The target was a DUF4168 domain-containing protein from Cytophagales.

Target sequence: MKKIFTTILLFITLFCAQAADGSLEALKAKATEETRVLVQKLGLNEIEYIKIKSFVYNKLVAIKEANEMYANEPEMRTKKLQAIEEEFNKNLVATLTPKQQQNYLALSNK

Starting nanobody, numbered sequentially rather than by an antibody scheme: QVQLVESGGGLVQPGRSLRLSCAASGYIFSFAIMAWYRQAPGKQRELVASITSQGNALYADSVKGRFTISRDNGKNTVYLQMNSLKPEDTAVYYCNVEDEEYWGQGTQVTVSS

The predicted pose of the binder on its target:
């Protein structure tokens, strides 16, 4: 189970690494949109929504910073981005019920 | 319900500092993204800074390097330290939970020589 979750989480994080660049307003809007998708896919309640939106926004900020800091160091940028996605996935999974975790796994298998 | 009360505004000379506080009530404070907005006369309200539940902050370009947002979950309080104030920073400052439905009354900051 942990091995399967790790593999699936890495797949999802690779697809979510696009274009987290922009202004404060743009990052806020993107975090809201990504979290709204998770609400629809996972059936998040209000408390889960609040927590997960904070995790999504934190991830987007970290990605922006990593892209800026390692603009000329693609290997270090890739390693940092992978670490950011792994931390996000740990925080997300820790917030989800077992049924929600199964639904999250299913998103990556499509 | 969340209640938000801003304080710490005032009239200051350019180059001076102010520290705004926002007292929040409600069980969601420690989970939520907290933010400071400002609205100058005749302008739309703009996002100035935000801070995640994990303590990571992001700033508008116009205040980056001069303003610092912080939070104290033990006191249910978010702060905005405003250094090197400019006349362009003159506005009513509001704190907000990042769903935009919970607003305080705001606190006036005026930067004038």
């Amino acid at each position: 189970m942990k091995k399967i979750f790790t593999t699936i989480l890495l797949f999802i994080t690779l697809f979510c690494a696009q274009a987290a660049d922009g202004s404060l307003e743009a990052l806020k809007a993107k975090a809201t949109e990504e979290t709204r998708v998770l609400v629809q896919k996972l059936g998040l309640n209000e408390i889960e929504y609040i927590k997960i939106k904070s995790f999504v926004y934190n991830k987007l900020v970290a990605i922006k910073e990593a892209n800026e800091m390692y603009a000329n160091e693609p290997e270090m940028r890739t390693k940092k981005l992978q670490a950011i996605e792994e931390e996000f996935n740990k925080n997300l999974v820790a917030t989800l019920t077992p049924k929600q975790q199964q639904n999250y796994l299913a998103l990556s298998n499509k | 319900q969340v209640q938000l009360v801003e304080s710490g505004g005032g009239l200051v000379q350019p180059g001076r500092s102010l520290r705004l506080s926002c007292a929040a009530s409600g069980y969601i404070f420690s989970f939520a993204i907290m933010a400071w907005y400002r609205q100058a006369p005749g302008k739309q309200r703009e996002l100035v800074a935000s801070i995640t539940s994990q303590g990571n902050a992001l700033y508008a370009d116009s205040v980056k390097g001069r303003f610092t947002i912080s939070r104290d979950n033990g006191k249910n309080t978010v702060y905005l330290q405003m250094n090197s104030l400019k006349p362009e920073d003159t506005a009513v400052y509001y704190c907000n939970v990042e769903d935009e439905e919970y607003w305080g009354q705001g606190t006036q900051v005026t930067v004038s020589s």

Every structure and every change in binding described here was predicted by computation, and none was measured.

## Mutant 1: T52L

Swapping the binder's Thr52 in CDR2 for leucine lowered predicted affinity. Leucine removed a hydroxyl and added nonpolar bulk, but neither the starting nanobody nor this mutant could be placed reliably on the target, so no contact could be blamed. The starting sequence remained the best design so far.

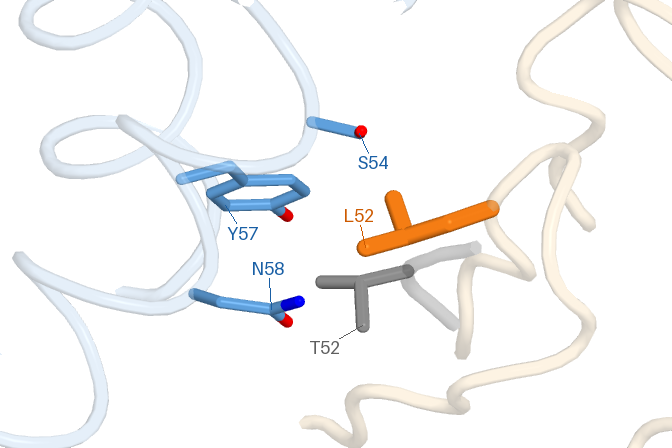
T52L, with the old side chain in gray, the new one in orange and target Ser54, Tyr57 and Asn58 in blue. Each close-up shows one of several predicted models, with close polar atoms joined by dashes; the description keeps to bonds found in a majority of the models.

## Mutant 2: Y59F

Y59F, also in CDR2, ranked about the same as the start and was not kept. The swap took the hydroxyl off the aromatic ring. With the binding mode uncertain before and after, there was no telling whether that hydroxyl ever met the target.

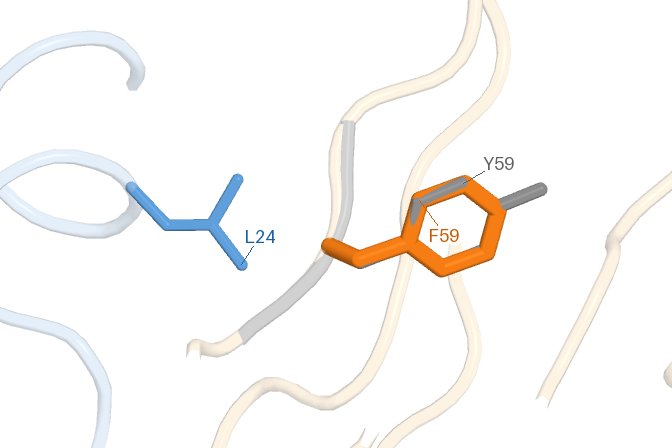
Y59F near target Leu24, with the old binder laid onto the new pose.

## Mutant 3: I33Q

The CDR1 swap I33Q underperformed the starting design in silico. It put a flexible, polar amide in place of a branched hydrocarbon. Losing hydrophobic surface may have been the cost, though neither model was dependable enough to show it.

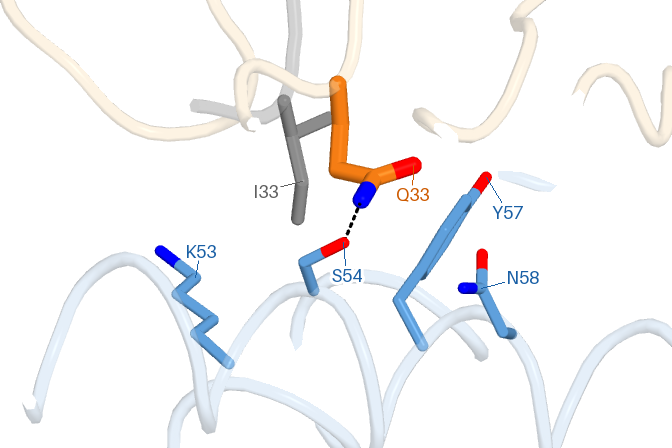
I33Q with target Lys53, Ser54, Tyr57 and Asn58.

## Mutant 4: Q54F

Q54F in CDR2 was inferior to the start by the score. Phenylalanine brought a large, rigid ring and gave up glutamine's hydrogen-bonding amide. The nanobody still had no settled position on the target, so contacts offered no explanation.

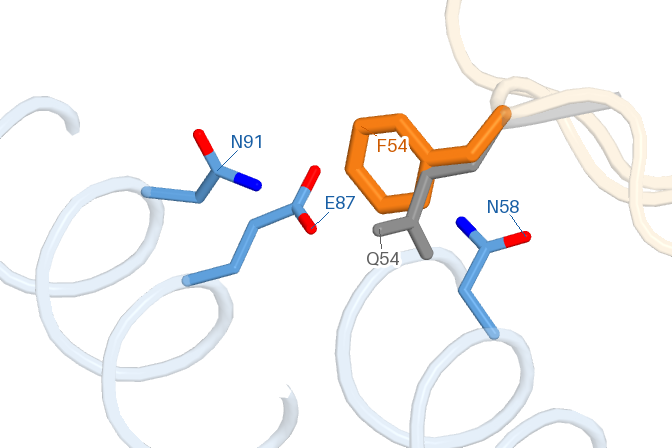
Q54F with target Asn58, Glu87 and Asn91, the old binder overlaid on the new pose.

## Mutant 5: Q54G

Q54G ranked worse than the starting design as well. Glycine removed the side chain altogether and allowed the backbone more freedom, which can make a loop costlier to order on binding. That was only a possibility here, since the placement remained uncertain.

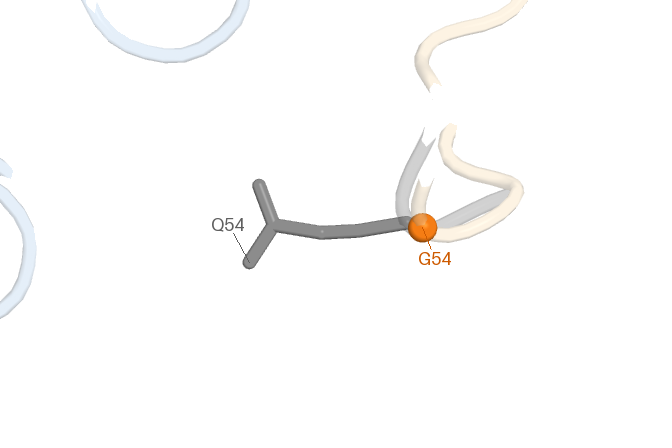
Q54G, with the old binder laid onto the new pose and no target residue close enough to draw.

## Mutant 6: I33N

I33N was expected to hurt binding, so the starting sequence stayed in place. Again there were no trustworthy contacts to compare. Amides of two different lengths had now lost to isoleucine, which suggested that binder position 33 preferred a hydrophobic side chain.

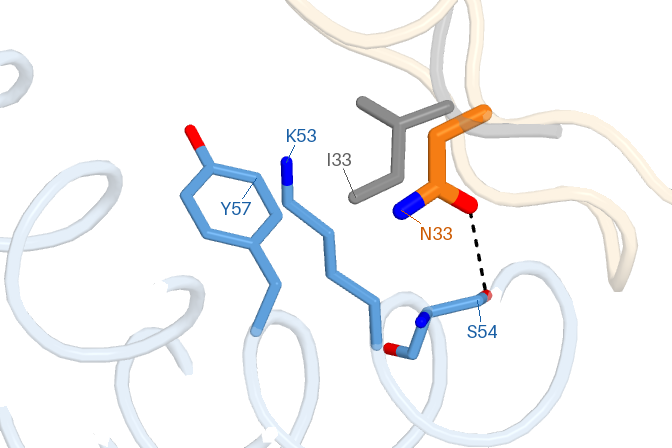
I33N beside target Lys53, Ser54 and Tyr57.

## Mutant 7: F31I

With F31I in CDR1, predicted affinity rose above that of the start. For the first time the nanobody took up a credible position, with its Ile31 resting against Ile50 and Lys51 on a target helix.

Isoleucine suited that surface chemically, since it could meet both another branched hydrocarbon and the nonpolar stem of a lysine. The phenylalanine ring may have been too large or the wrong shape, although there was no reliable earlier structure to check. F31I was carried forward in the new best design so far.

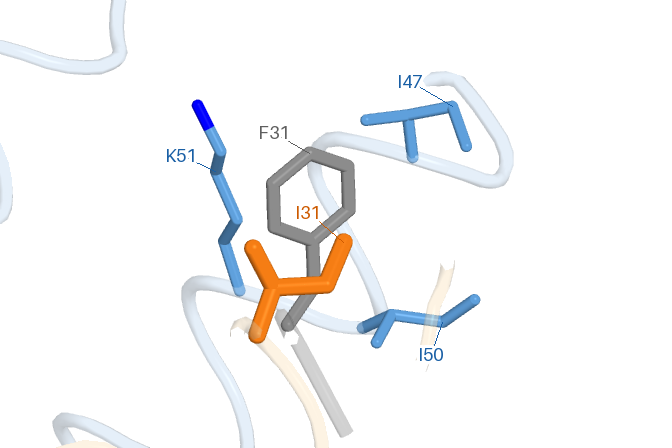
F31I with target Ile47, Ile50 and Lys51.

## Mutant 8: E98L

Adding E98L in CDR3 gave a mutant that ranked worse than the F31I design. The binder's Glu98 had only grazed target Lys53, yet with leucine there the complex could no longer be modelled with confidence. Opposite charges attract even without close packing, so the acid may have contributed more than its marginal contact implied. Glu98 was retained.

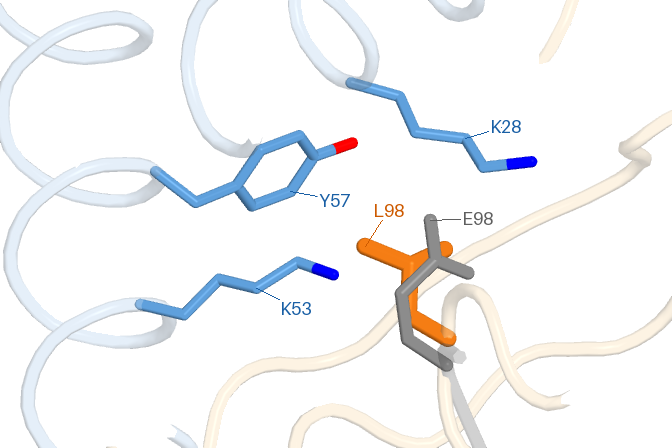
E98L with target Lys28, Lys53 and Tyr57.

## Mutant 9: T52S

T52S outperformed the F31I design in silico. The binder's Thr52 had lain against target Tyr57 and Asn58 and hydrogen-bonded to the latter. Serine kept both the bond and the packing with Asn58 but no longer leaned on Tyr57. Nearby, the binder's Asn56 gained a contact with target Val61.

Serine is threonine without the methyl group, so a reasonable inference was that the hydroxyl did the useful work while the methyl kept CDR2 from settling. That also fit the earlier loss with leucine, which was bigger and had no hydroxyl. The best design so far now carried F31I and T52S.

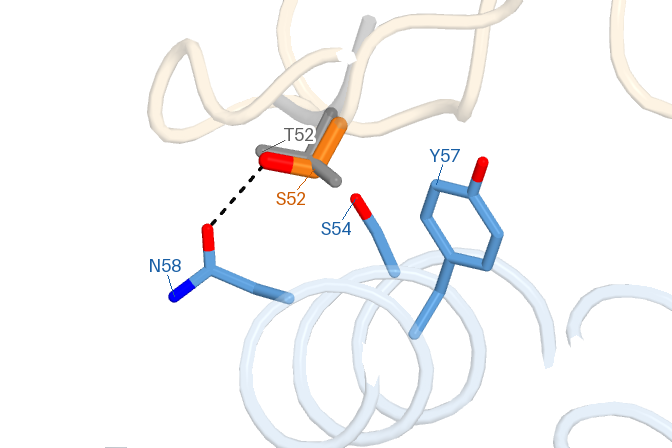
T52S beside target Ser54, Tyr57 and Asn58.

## Mutant 10: E98D

E98D left predicted affinity essentially unchanged. In the best design so far, the binder's Glu98 now packed against target Lys53 and formed a salt bridge with it. The shorter aspartate preserved both interactions and added a backbone hydrogen bond with the same lysine. Meanwhile, the binder's framework residue Tyr37 lost its hydrogen bond to target Lys28.

The gain and loss may have cancelled, or the negative charge may simply have mattered more than side-chain length. The swap was not adopted.

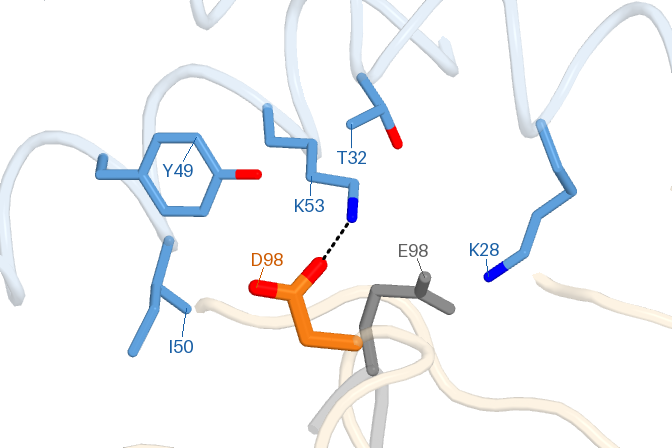
E98D with target Lys28, Thr32, Tyr49, Ile50 and Lys53.

## Mutant 11: I28W

By the score, I28W in CDR1 was inferior to the best design so far. The binder's Ile28 had packed against target Ile50, whereas the much larger tryptophan made only glancing contact with it. Over in CDR2, Gln54 also lost a hydrogen bond to target Glu87. The broad, flat indole apparently fit this spot less well than a compact aliphatic group, despite offering more surface.

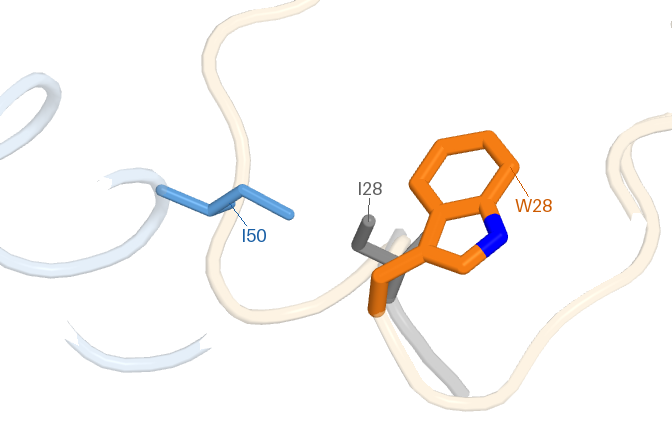
I28W next to target Ile50.

## Mutant 12: S53T

Predicted affinity fell sharply with S53T in CDR2. The binder's Ser53 had held target Ser54 through both backbone and side-chain hydrogen bonding, and the threonine mutant had no dependable binding mode at all.

Threonine still offered a hydroxyl, so the likely culprit was its extra methyl. Where two chains approach closely, a branch next to the backbone can clash or turn the hydroxyl away from its partner. Ser53 stayed.

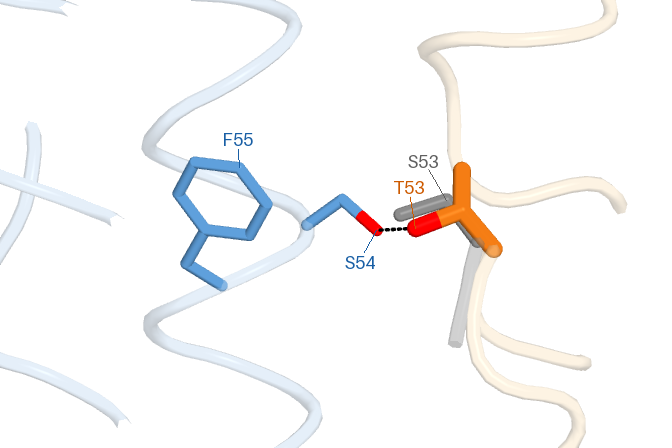
S53T with target Ser54 and Phe55.

## Mutant 13: Q54K

Q54K ranked worse than the best design so far. The binder's Gln54 had packed against target Phe55 and Asn58 and hydrogen-bonded to Asn58 and Glu87. Lysine kept the packing but made neither bond, and it formed no salt bridge with Glu87.

The binder's Asn56 did pick up a hydrogen bond to the backbone of target Asn58. Presumably that could not make up for losing the amide's bonds while bringing an unpaired charge to the interface.

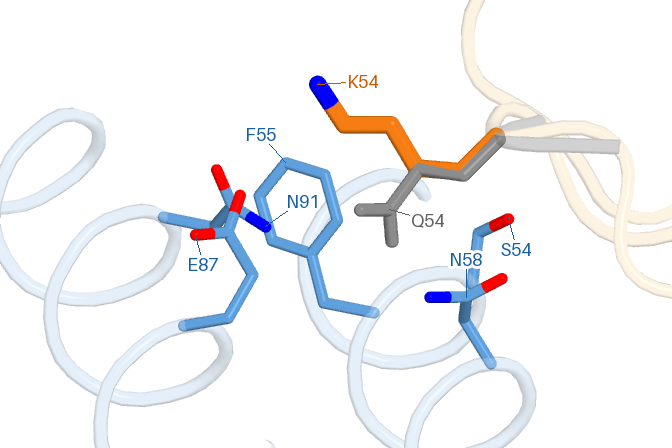
Q54K with target Ser54, Phe55, Asn58, Glu87 and Asn91.

## Mutant 14: S53Y

S53Y underperformed by a wide margin in silico. As with threonine, replacing the serine that hydrogen-bonded to target Ser54 left the nanobody without a convincing placement. Tyrosine carries its hydroxyl at the far end of a ring, where it could hardly stand in for serine's. Both results pointed to very little spare room at binder position 53.

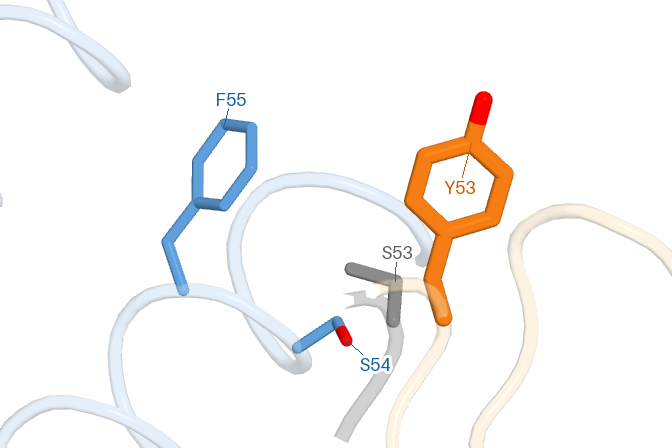
S53Y beside target Ser54 and Phe55.

## Mutant 15: L58Y

L58Y in CDR2 was expected to hurt binding relative to the best design so far. The binder's Leu58 had sat against target Leu24, Leu27 and Lys64. Tyrosine kept those neighbours, reached target Ser23 and Val61, and hydrogen-bonded to Ser23. The binder's Asp99 also gained a salt bridge with target Lys53, and a close approach of like charges, between binder Lys64 and target Lys64, disappeared.

Against those gains, hydrogen bonds were lost from binder Tyr37 to target Lys28 and from binder Gln54 to target Glu87. The larger ring may have shifted how the whole nanobody sat, but the contacts alone did not clearly explain the result. Leucine was kept.

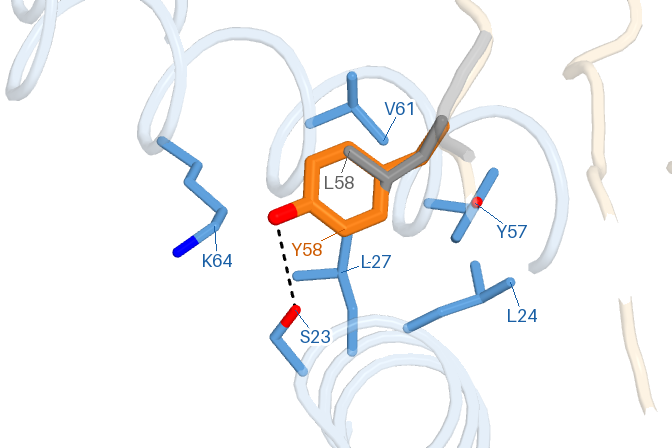
L58Y among target Ser23, Leu24, Leu27, Tyr57, Val61 and Lys64.

## Mutant 16: E98Q

E98Q lowered predicted affinity and was dropped. Glutamine still lay against target Lys53, as glutamate had, but the neutral amide could not form the salt bridge. The hydrogen bond from binder Gln54 to target Glu87 was lost too.

Because glutamine and glutamate are nearly the same shape, this was the clearest sign that charge mattered at binder position 98. It agreed with the other swaps there, since aspartate was tolerated and leucine was not.

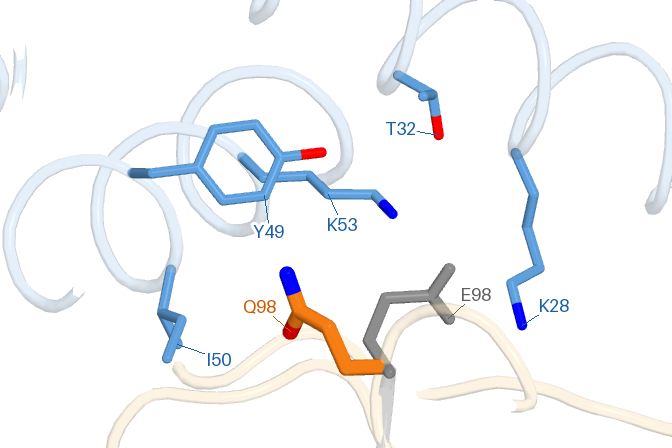
E98Q with target Lys28, Thr32, Tyr49, Ile50 and Lys53.

## Mutant 17: Q54L

Q54L was superior by the score to the best design so far. Leucine gave up glutamine's hydrogen bonds to target Asn58 and Glu87 while staying in contact with Phe55 and Asn58. Elsewhere, binder Asn56 gained a hydrogen bond to the backbone of target Asn58, and binder Asp99 formed a salt bridge with target Lys53.

Each of those gains had appeared separately in a losing mutant, so neither guaranteed an improvement. Leucine itself plausibly helped by covering the target's Phe55 without the cost of stripping water from a polar group. Shape probably counted too, as phenylalanine had lost at this position, albeit in the starting sequence. Q54L was carried forward with F31I and T52S.

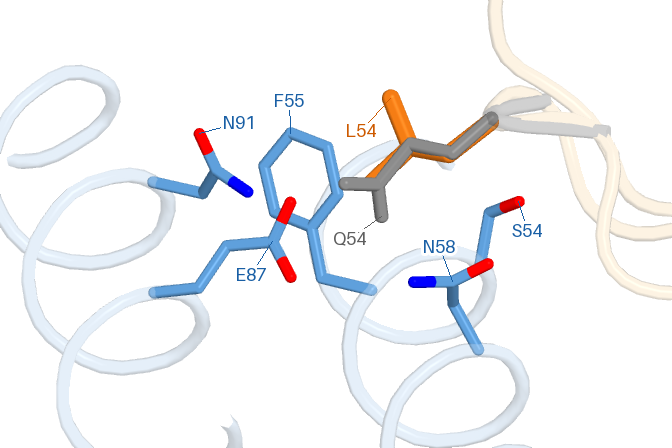
Q54L with target Ser54, Phe55, Asn58, Glu87 and Asn91.

## Mutant 18: L54S

L54S ranked far worse than the best design so far. The binder's Leu54 had nestled against target Phe55 and Asn58, and with serine in its place the binding mode became uncertain. A small polar side chain probably could not cover the same surface, in line with the earlier loss for glycine. Leu54 stayed.

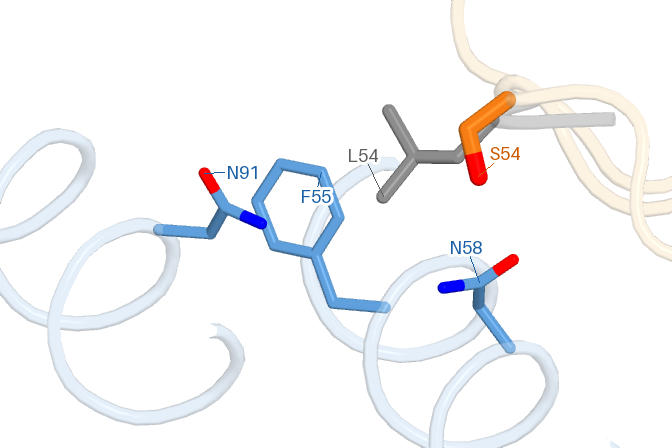
L54S with target Phe55, Asn58 and Asn91, the mutant laid onto the earlier design's pose.

## The resulting design

The best design overall was mutant 17, which combined F31I, T52S and Q54L. It ranked far better than the start, although its interface was predicted with only moderate confidence.

Final sequence: QVQLVESGGGLVQPGRSLRLSCAASGYIFSIAIMAWYRQAPGKQRELVASISSLGNALYADSVKGRFTISRDNGKNTVYLQMNSLKPEDTAVYYCNVEDEEYWGQGTQVTVSS

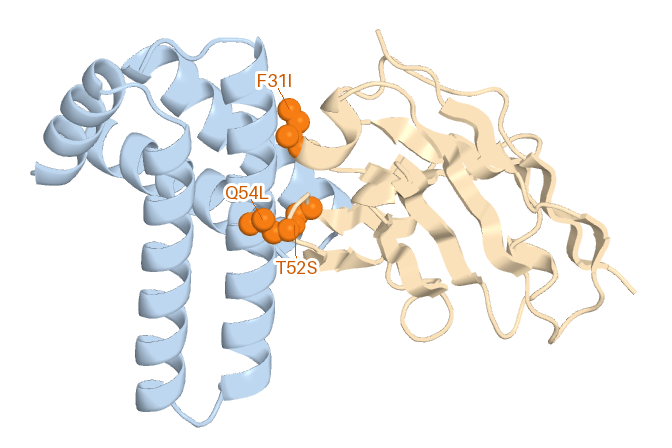
The whole final complex, with the target in pale blue, the binder in pale orange and the side chains changed by F31I, T52S and Q54L as orange spheres.

## What the predictions favored for this target

In CDR1, the predictions favored branched aliphatic side chains. Binder Ile28 and Ile31 shared target Ile50, while Ile33 lay against target Lys53, Ser54 and Tyr57. The aromatic alternatives at 28 and 31 and the amides at 33 all ranked worse.

In CDR2, they favored small hydroxyl residues followed by a medium-sized hydrophobic one. Binder Ser52 hydrogen-bonded to target Asn58, binder Ser53 to target Ser54, and binder Leu54 covered target Phe55 and Asn58. Further along, leucine was preferred to tyrosine at binder position 58, against target Leu24 and Leu27.

In CDR3, they favored negative charge near target Lys53. Either acid served at binder position 98, although in the final model Glu98 supplied packing and Asp99 made the salt bridge. Asp99 was never swapped, nor were the binder's contact residues Tyr27, Tyr37, Leu47, Ser50 and Asn56, so their preferences remained untested.

The changes to avoid most, by these predictions, were enlarging the binder's Ser53 and cutting its Leu54 down to serine, followed by neutralizing position 98 or putting large rings where compact side chains already fit.